Side-chain swaps in a minibinder against a CP4-like integrase

The surface this binder covers is mostly β-strand, with adjoining loops and a little helix at its edge. It belongs to a CP4-like integrase from Enterobacteriaceae, and the sequence used may be a single domain of that protein. The binder is a helical miniprotein of 94 residues.

Target sequence: MKLNARQVDTAKPREKAYQLADGAGLYLEVVPSGSRYWRMKYRFNGKEKRMAFGVYPAVSLAQARALRNKAKKKLAEGIDPSFAKK

Starting binder sequence: QLLKKKEISEDDIFNEALLQAQAYGLKKGVKNIKKMKAIYELFVKFFKKFLKNNGFKITDKMLSDEEMEEIFKEFKKSKEFKELEKKAEKVLSQ

A model of the two together, with the target as the first chain:
Amino acid sequence: MKLNARQVDTAKPREKAYQLADGAGLYLEVVPSGSRYWRMKYRFNGKEKRMAFGVYPAVSLAQARALRNKAKKKLAEGIDPSFAKK
Amino acid sequence: QLLKKKEISEDDIFNEALLQAQAYGLKKGVKNIKKMKAIYELFVKFFKKFLKNNGFKITDKMLSDEEMEEIFKEFKKSKEFKELEKKAEKVLSQ
Repeated sequence: MKLNARQVDTAKPREKAYQLADGAGLYLEVVPSGSRYWRMKYRFNGKEKRMAFGVYPAVSLAQARALRNKAKKKLAEGIDPSFAKK
Repeated sequence: QLLKKKEISEDDIFNEALLQAQAYGLKKGVKNIKKMKAIYELFVKFFKKFLKNNGFKITDKMLSDEEMEEIFKEFKKSKEFKELEKKAEKVLSQ
């Protein structure tokens, strides 16, 4: 299920944090304060991990997708994208 | 209501500090990269101080989004966060 720019721009905070999935591990987390975080869930060496890409709107949907694709490429090469960003 | 084992990974610390610093800077209208880096460093410093003062150990344990939100909710109530805010305002006024 893919997001569109309107869904991201108009996402409203709720009582509890919630997530909107874009697919392939990328999601937007909307927290009660109103902040919107780009995160990616992934697996590496049998463990589930997550990493952060930044905050909407400083990081756009298109930019978040590019960051996810770059991280997925590192994963395909056997590299943990969290480690490679250091 | 902090985590039972009080463990956190270094990746979680840096990821959360990055997100929180960017959110803070956006709300304050910060556009200067040097100021954003300074704010990020303040978040890392004072979040680590808060974790140490509350008995957290740095391990390889990855936290869930919900666990991290709970920890940061408590951090925002702390004296460490109040000190962070005072220093961040100084950065913003430069």

All structures here are predicted, and every outcome comes from comparing computed interfaces, with nothing measured. Each trial makes its swaps in the baseline, the best design so far, and is judged against it. Swaps always refer to binder residues.

At the start, the binder's first helix lies along the target's Met51, Ala52, Gly54 and Val55. A binder loop runs beside the target's Lys49 and Arg50, and the third helix brings acidic side chains toward the target's Arg39, Arg50 and Glu29.

Trial 1, Ser64Ala + Glu69Arg, ranks about level with the baseline. In the third helix, Arg69 turns a like-charge encounter with the target's Glu29 into a salt bridge. In the loop, however, Ala64 only grazes the target's Arg50, where Ser64 made a backbone hydrogen bond, and the binder's Asp12 loses its salt bridge to that arginine. Gain and loss may cancel, and neither swap is kept.

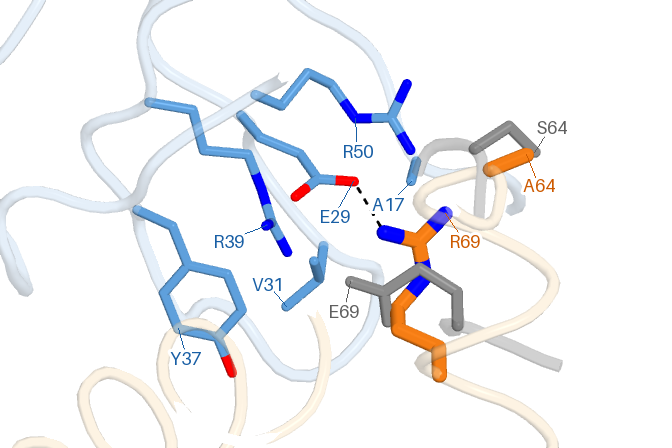
Glu69Arg and Ser64Ala near the target's Glu29, Val31, Arg39 and Arg50, with old side chains in gray, new ones in orange and target residues in blue. Only one of the repeated predictions is pictured each time, with dashes for its possible hydrogen bonds; the discussion ignores those that don't recur across predictions.

Trial 2, Asn15Ile, ranks far worse. Asn15, in the first helix, rests against the target's Met51 and Ala52, and with isoleucine there the model cannot place the binder reliably. A branched, nonpolar side chain may be a poor fit so close to the target's strand.

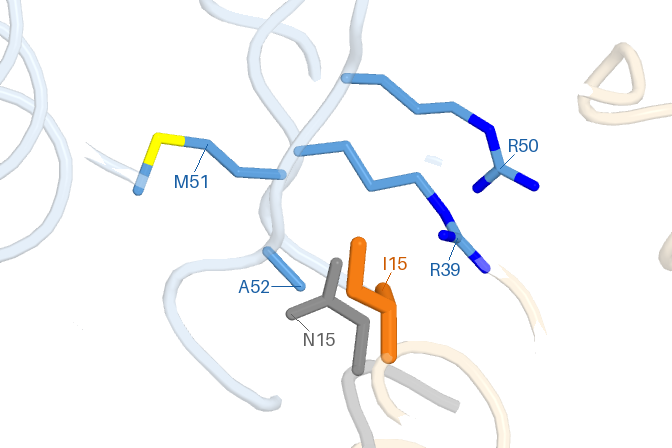
Asn15Ile beside the target's Arg50, Met51 and Ala52.

Trial 3, Gln22Ser + Glu69Asp, is more likely to bind, by the model. Ser22, in the first helix, still touches the target's Val55 but lacks the glutamine's hydrogen bond to its backbone. Asp69 stays near the target's Glu29 and no longer reaches Val31. Elsewhere the binder's Leu18 meets the target's Ala52, while its Leu26 leaves Val55 and Ala58. Shorter side chains may let the helices settle differently, though neither swap can be credited alone. Both enter the baseline.

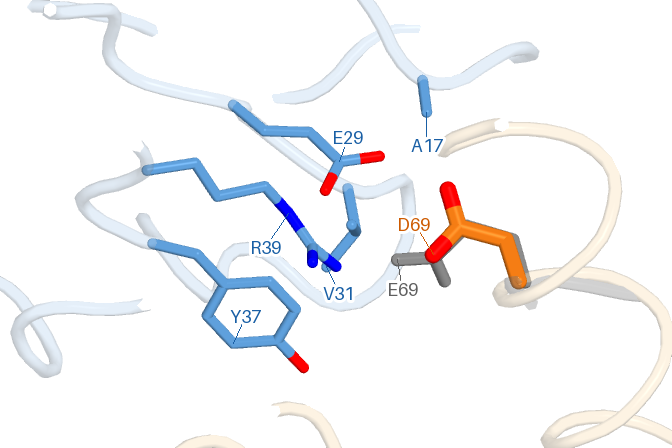
Glu69Asp near the target's Glu29, Val31 and Arg39.

Trial 4 makes Asp65Glu, and the design ranks worse. Asp65, in the third helix, hydrogen-bonds to the target's Tyr27 and forms salt bridges with Arg39 and Arg50. Glutamate keeps all of this and adds a hydrogen bond to the target's Gln19, so the contacts do not explain the drop. Perhaps the longer, more flexible chain is harder to hold in a spot that aspartate already fits.

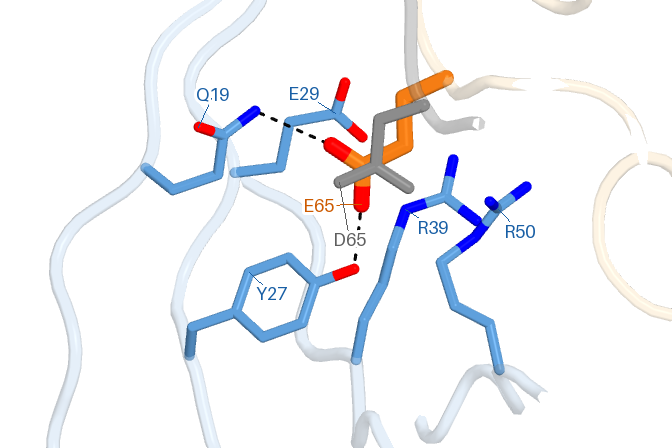
Asp65Glu among the target's Gln19, Tyr27, Glu29, Arg39 and Arg50.

Trial 5, Asp69Asn, leaves the ranking essentially unchanged. The neutral amide hydrogen-bonds to the target's Glu29, replacing a close approach of like charges. That looks favorable, yet it brings no benefit, which suggests the repulsion costs little. Asp69 stays.

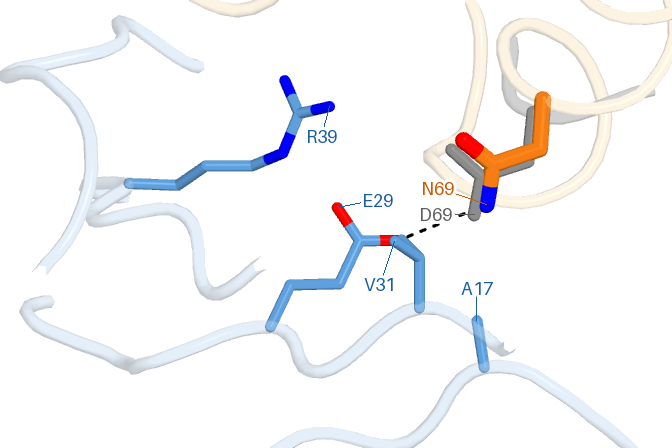
Asp69Asn beside the target's Glu29, Val31 and Arg39.

In trial 6, Asp12Tyr + Glu16Lys + Leu18Val + Ser64Gln ranks far worse. No dependable complex emerges, so only the old contacts can be read. In the first helix, Asp12 and Glu16 paired with the target's Arg50 and Arg39, and Leu18 lay against Ala52; in the loop, Ser64 brushed Arg50. Removing acids and adding a lysine opposite arginines is a plausible cause, but the swaps cannot be separated.

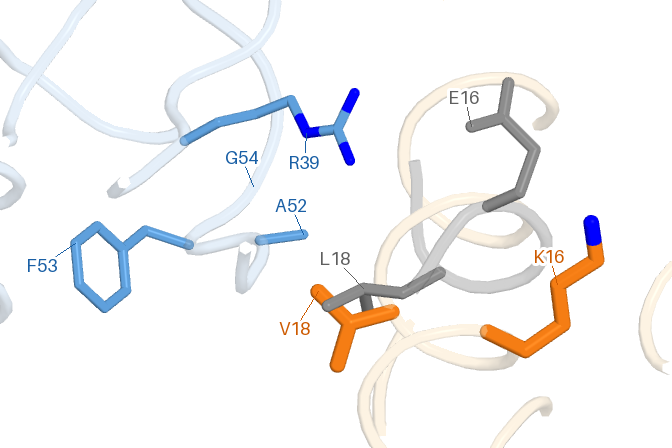
Leu18Val and Glu16Lys near the target's Arg39, Ala52, Phe53 and Gly54.

With Leu18Ile + Tyr40Phe + Leu63Asn + Ile71Leu, trial 7 ranks better. Ile18 keeps the leucine's contact with the target's Ala52 and also reaches Phe53 and Phe83, aromatic partners suited to a hydrophobic side chain. Asn63 preserves the loop's backbone hydrogen bond to the target's Arg50. Positions 40 and 71, in the second and third helices, make no lasting target contact before or after. The binder's Ala23 gains contact with the target's Val55, while its Glu16 loses the salt bridge to Arg39. The wider hydrophobic contact may help, but the gain belongs to the set, and all four swaps carry forward.

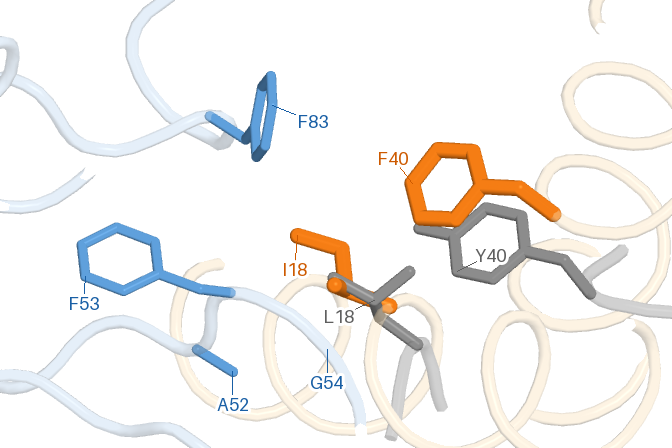
Leu18Ile and Tyr40Phe, shown with the target's Ala52, Phe53, Gly54 and Phe83.

Trial 8, Asp69His, is much less likely to bind, by the model. In the current baseline Asp69 forms a salt bridge with the target's Arg39, which histidine trades for contact with Val31. The binder's Glu16 picks up Arg39, but its Ile18, Ala23 and Leu26 lose touch with the target's Ala52, Val55 and Pro57, respectively. Since asparagine was tolerated earlier, lost charge may not be the whole story; the bulkier ring seems to shift how the first helix sits.

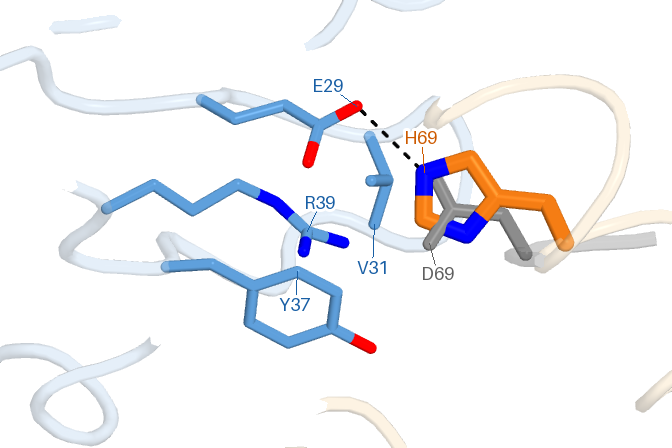
Asp69His near the target's Glu29, Val31, Tyr37 and Arg39.

Trial 9 tries Ile18Asn + Asp69Glu and ranks far worse. Polar Asn18 gives up the isoleucine's contacts with the target's Ala52, Phe53 and Phe83. Glu69 touches the target's Val31 and remains near Glu29, but the salt bridge to Arg39 passes to the binder's Glu16. The binder's Asn15 also loses a hydrogen bond to the backbone of the target's Ala52, and its Ala23 and Leu26 slip off Val55 and Pro57. Either swap could be responsible.

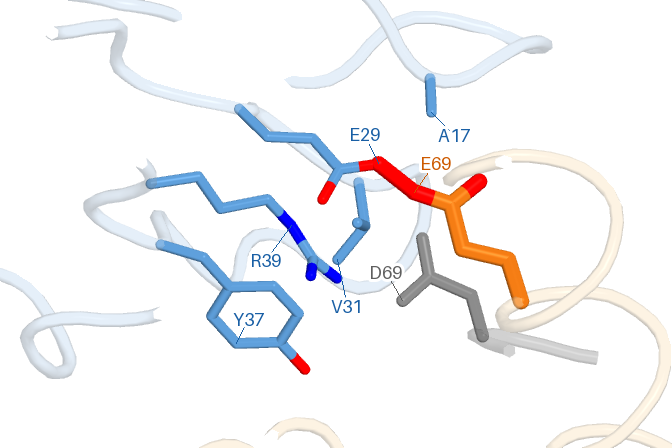
Asp69Glu near the target's Glu29, Val31, Tyr37 and Arg39.

Leu19Phe, in trial 10, also ranks far worse. The binder's Leu19, in the first helix, nestles against the target's Tyr37, Ala52 and Gly54. With phenylalanine the model finds no convincing way to dock the binder, probably because a rigid ring is too large for this shallow seat.

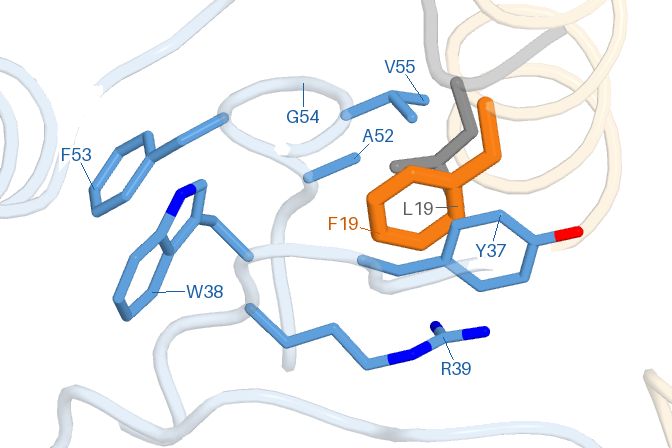
Leu19Phe against the target's Tyr37, Ala52 and Gly54.

Trial 11, Ala21Met, ranks better. Neither residue at this first-helix position holds a steady contact with the target, so the interface contacts offer no explanation. Methionine might support the binder's own packing, but that is a guess. Met21 joins the baseline.

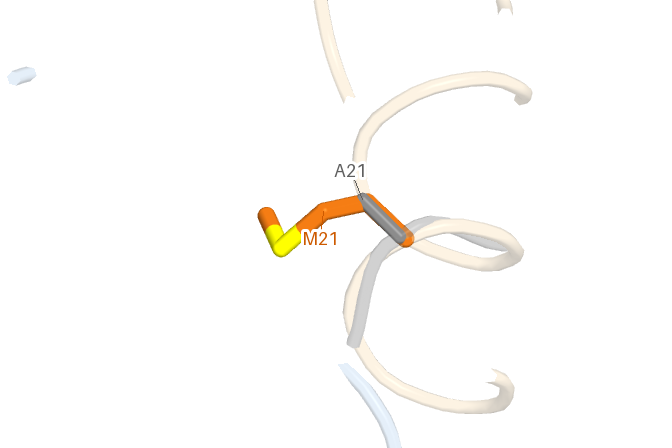
Ala21Met, with no target residue close enough to be drawn.

Trial 12, Asn15Phe + Leu26Trp, is less likely to bind, by the model. In this baseline Asn15 hydrogen-bonds to the backbone of the target's Arg50 and Ala52. Phe15 cannot, though it keeps contact with Met51 and Ala52 and reaches Ser82. Trp26, further along the first helix, touches the target's Pro57 and Ala58 just as leucine did. The binder's Asp11 and Phe14 gain contacts with the target's Lys86, while Asp11 loses its hydrogen bond to Ser82. The lost hydrogen bonds may outweigh the additions, although the tryptophan could also contribute.

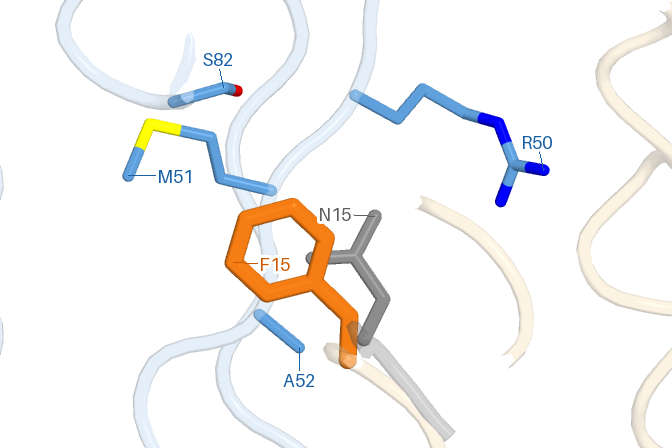
Asn15Phe beside the target's Arg50, Met51, Ala52 and Ser82.

In trial 13, Asp11Met ranks worse. Asp11, early in the first helix, makes a salt bridge with the target's Lys49 and a hydrogen bond with Ser82. Methionine leans on Ser82 and Phe83 instead, and this nonpolar contact apparently does not repay the lost polar pairing.

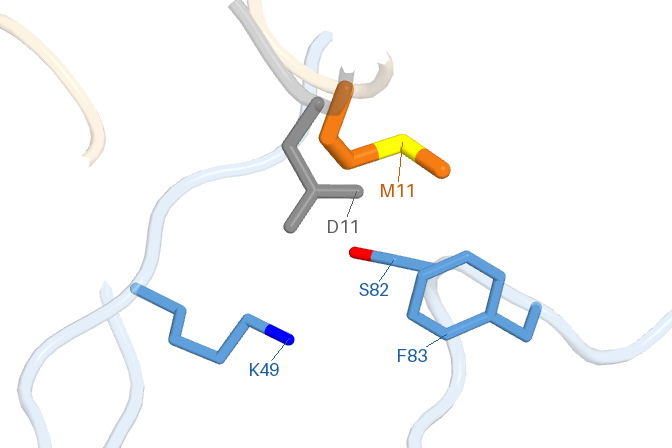
Asp11Met near the target's Lys49, Ser82 and Phe83.

Trial 14 repeats Asn15Ile on the present baseline, where it again ranks far worse. This time there is a complex to inspect: Ile15 touches the target's Arg50 and Met51, but the hydrogen bonds to the backbone of Arg50 and Ala52 are gone, as is the bond from the binder's Asp11 to the target's Ser82. All the replacements tried here are nonpolar, which suggests that the target's exposed backbone needs a partner such as asparagine's amide.

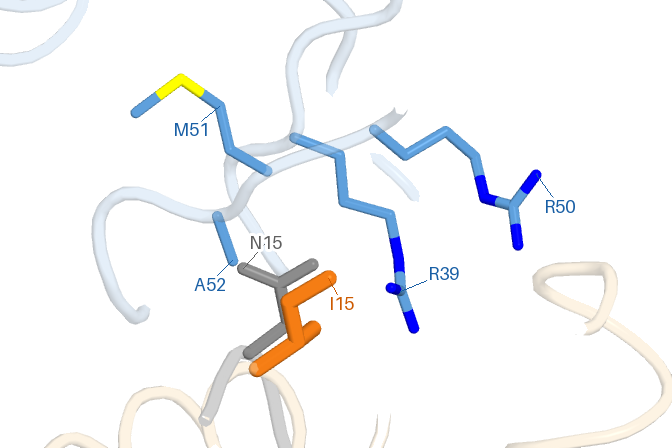
Asn15Ile alongside the target's Arg39, Arg50, Met51 and Ala52.

Trial 15, Ser22Gln + Leu26Lys, is far less likely to bind, by the model. Ser22 by now sits against the target's Gly54 and Val55 and hydrogen-bonds to the Val55 backbone, while Leu26 covers Pro57 and Ala58. The variant yields no trustworthy arrangement. Glutamine was accommodated in the starting design, so suspicion falls on a charged lysine facing a nonpolar loop, though the baseline may no longer have room for glutamine.

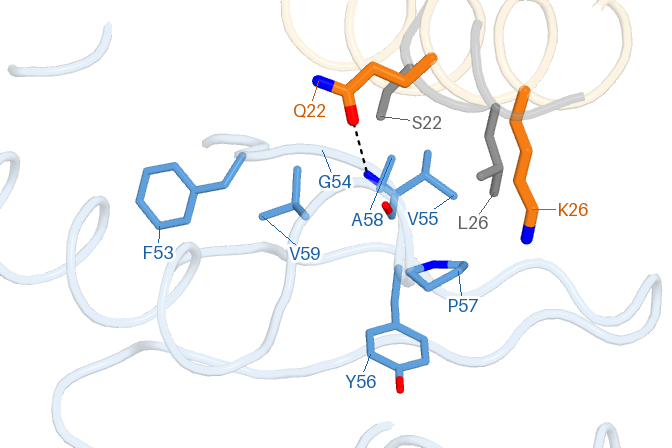
Ser22Gln and Leu26Lys along the target's Gly54, Val55, Pro57 and Ala58.

For trial 16 the swaps are Asp11Ala + Glu66Asp, and the result ranks far worse. Ala11 loses the links to the target's Lys49 and Ser82 and makes nothing in their place. In the third helix, Glu66 only skimmed the target's Gln19, whereas Asp66 sits close to the like-charged Glu29. Both changes look unfavorable, and the first agrees with trial 13, but their shares are unknown.

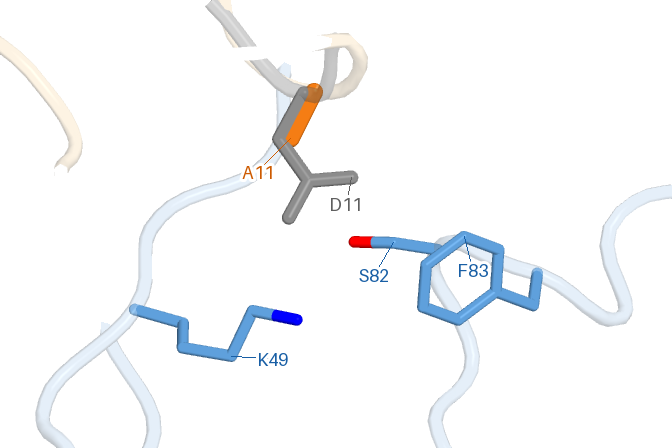
Asp11Ala near the target's Lys49, Ser82 and Phe83.

Trial 17, Leu19Ala + Asn63Leu + Glu66Asp + Asp69Asn, ranks far worse. The binder's position becomes too uncertain to read new contacts. Before the swaps, Leu19 filled the space by the target's Tyr37, Ala52 and Gly54, Asn63 bonded through its backbone to Arg50, Glu66 grazed the target's Gln19, and Asp69 paired with Arg39. Leu63 and Asn69 were each tolerated in earlier designs, which points tentatively to the gap left by Ala19 or to Asp66.

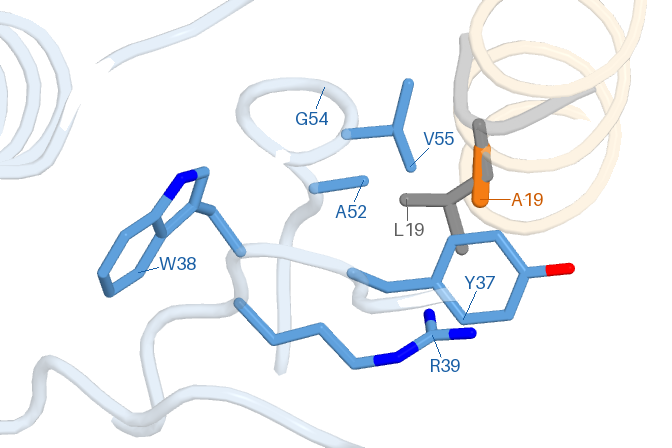
Leu19Ala beside the target's Tyr37, Ala52 and Gly54.

The best design overall is the baseline set in trial 11, carrying Leu18Ile + Ala21Met + Gln22Ser + Tyr40Phe + Leu63Asn + Glu69Asp + Ile71Leu. It ranks far better than the start, and its interface is predicted with confidence.

Final binder sequence: QLLKKKEISEDDIFNEAILQMSAYGLKKGVKNIKKMKAIFELFVKFFKKFLKNNGFKITDKMNSDEEMDELFKEFKKSKEFKELEKKAEKVLSQ

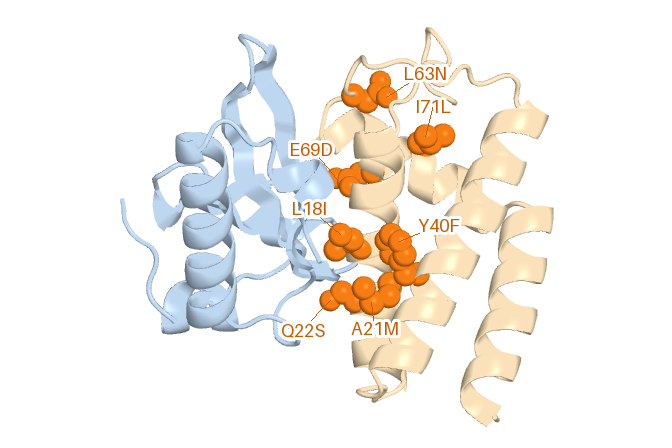
The whole final complex, with the target in pale blue, the binder in pale orange and the side chains that differ from the start as orange spheres.

Against this target, the predictions favor a first helix that combines polar anchors with closely fitted hydrophobic side chains. Binder position 11 prefers an acid for the target's Lys49 and Ser82, and position 15 an asparagine for the backbone of Arg50 and Ala52. Leucine at 19 suits the target's Tyr37, Ala52 and Gly54. With less certainty, since they were changed only alongside other positions, the model favors isoleucine at 18 against Phe53, a small serine at 22 against Gly54 and Val55, and a nonpolar residue at 26 over Pro57 and Ala58.

Beyond that helix, the best design holds the target's Arg50 with the loop backbone at binder position 63 and presents short acids from the third helix. Asp65 serves the target's Tyr27, Arg39 and Arg50, and Asp69 pairs with Arg39, although position 69 accepted other residues in earlier designs and relieving its repulsion with Glu29 brought no net gain. The predictions argue against nonpolar residues at 11 or 15, an aromatic ring at 19, a longer acid at 65 and histidine at 69. On this surface, they favor a snug fit and satisfied polar groups over extra bulk.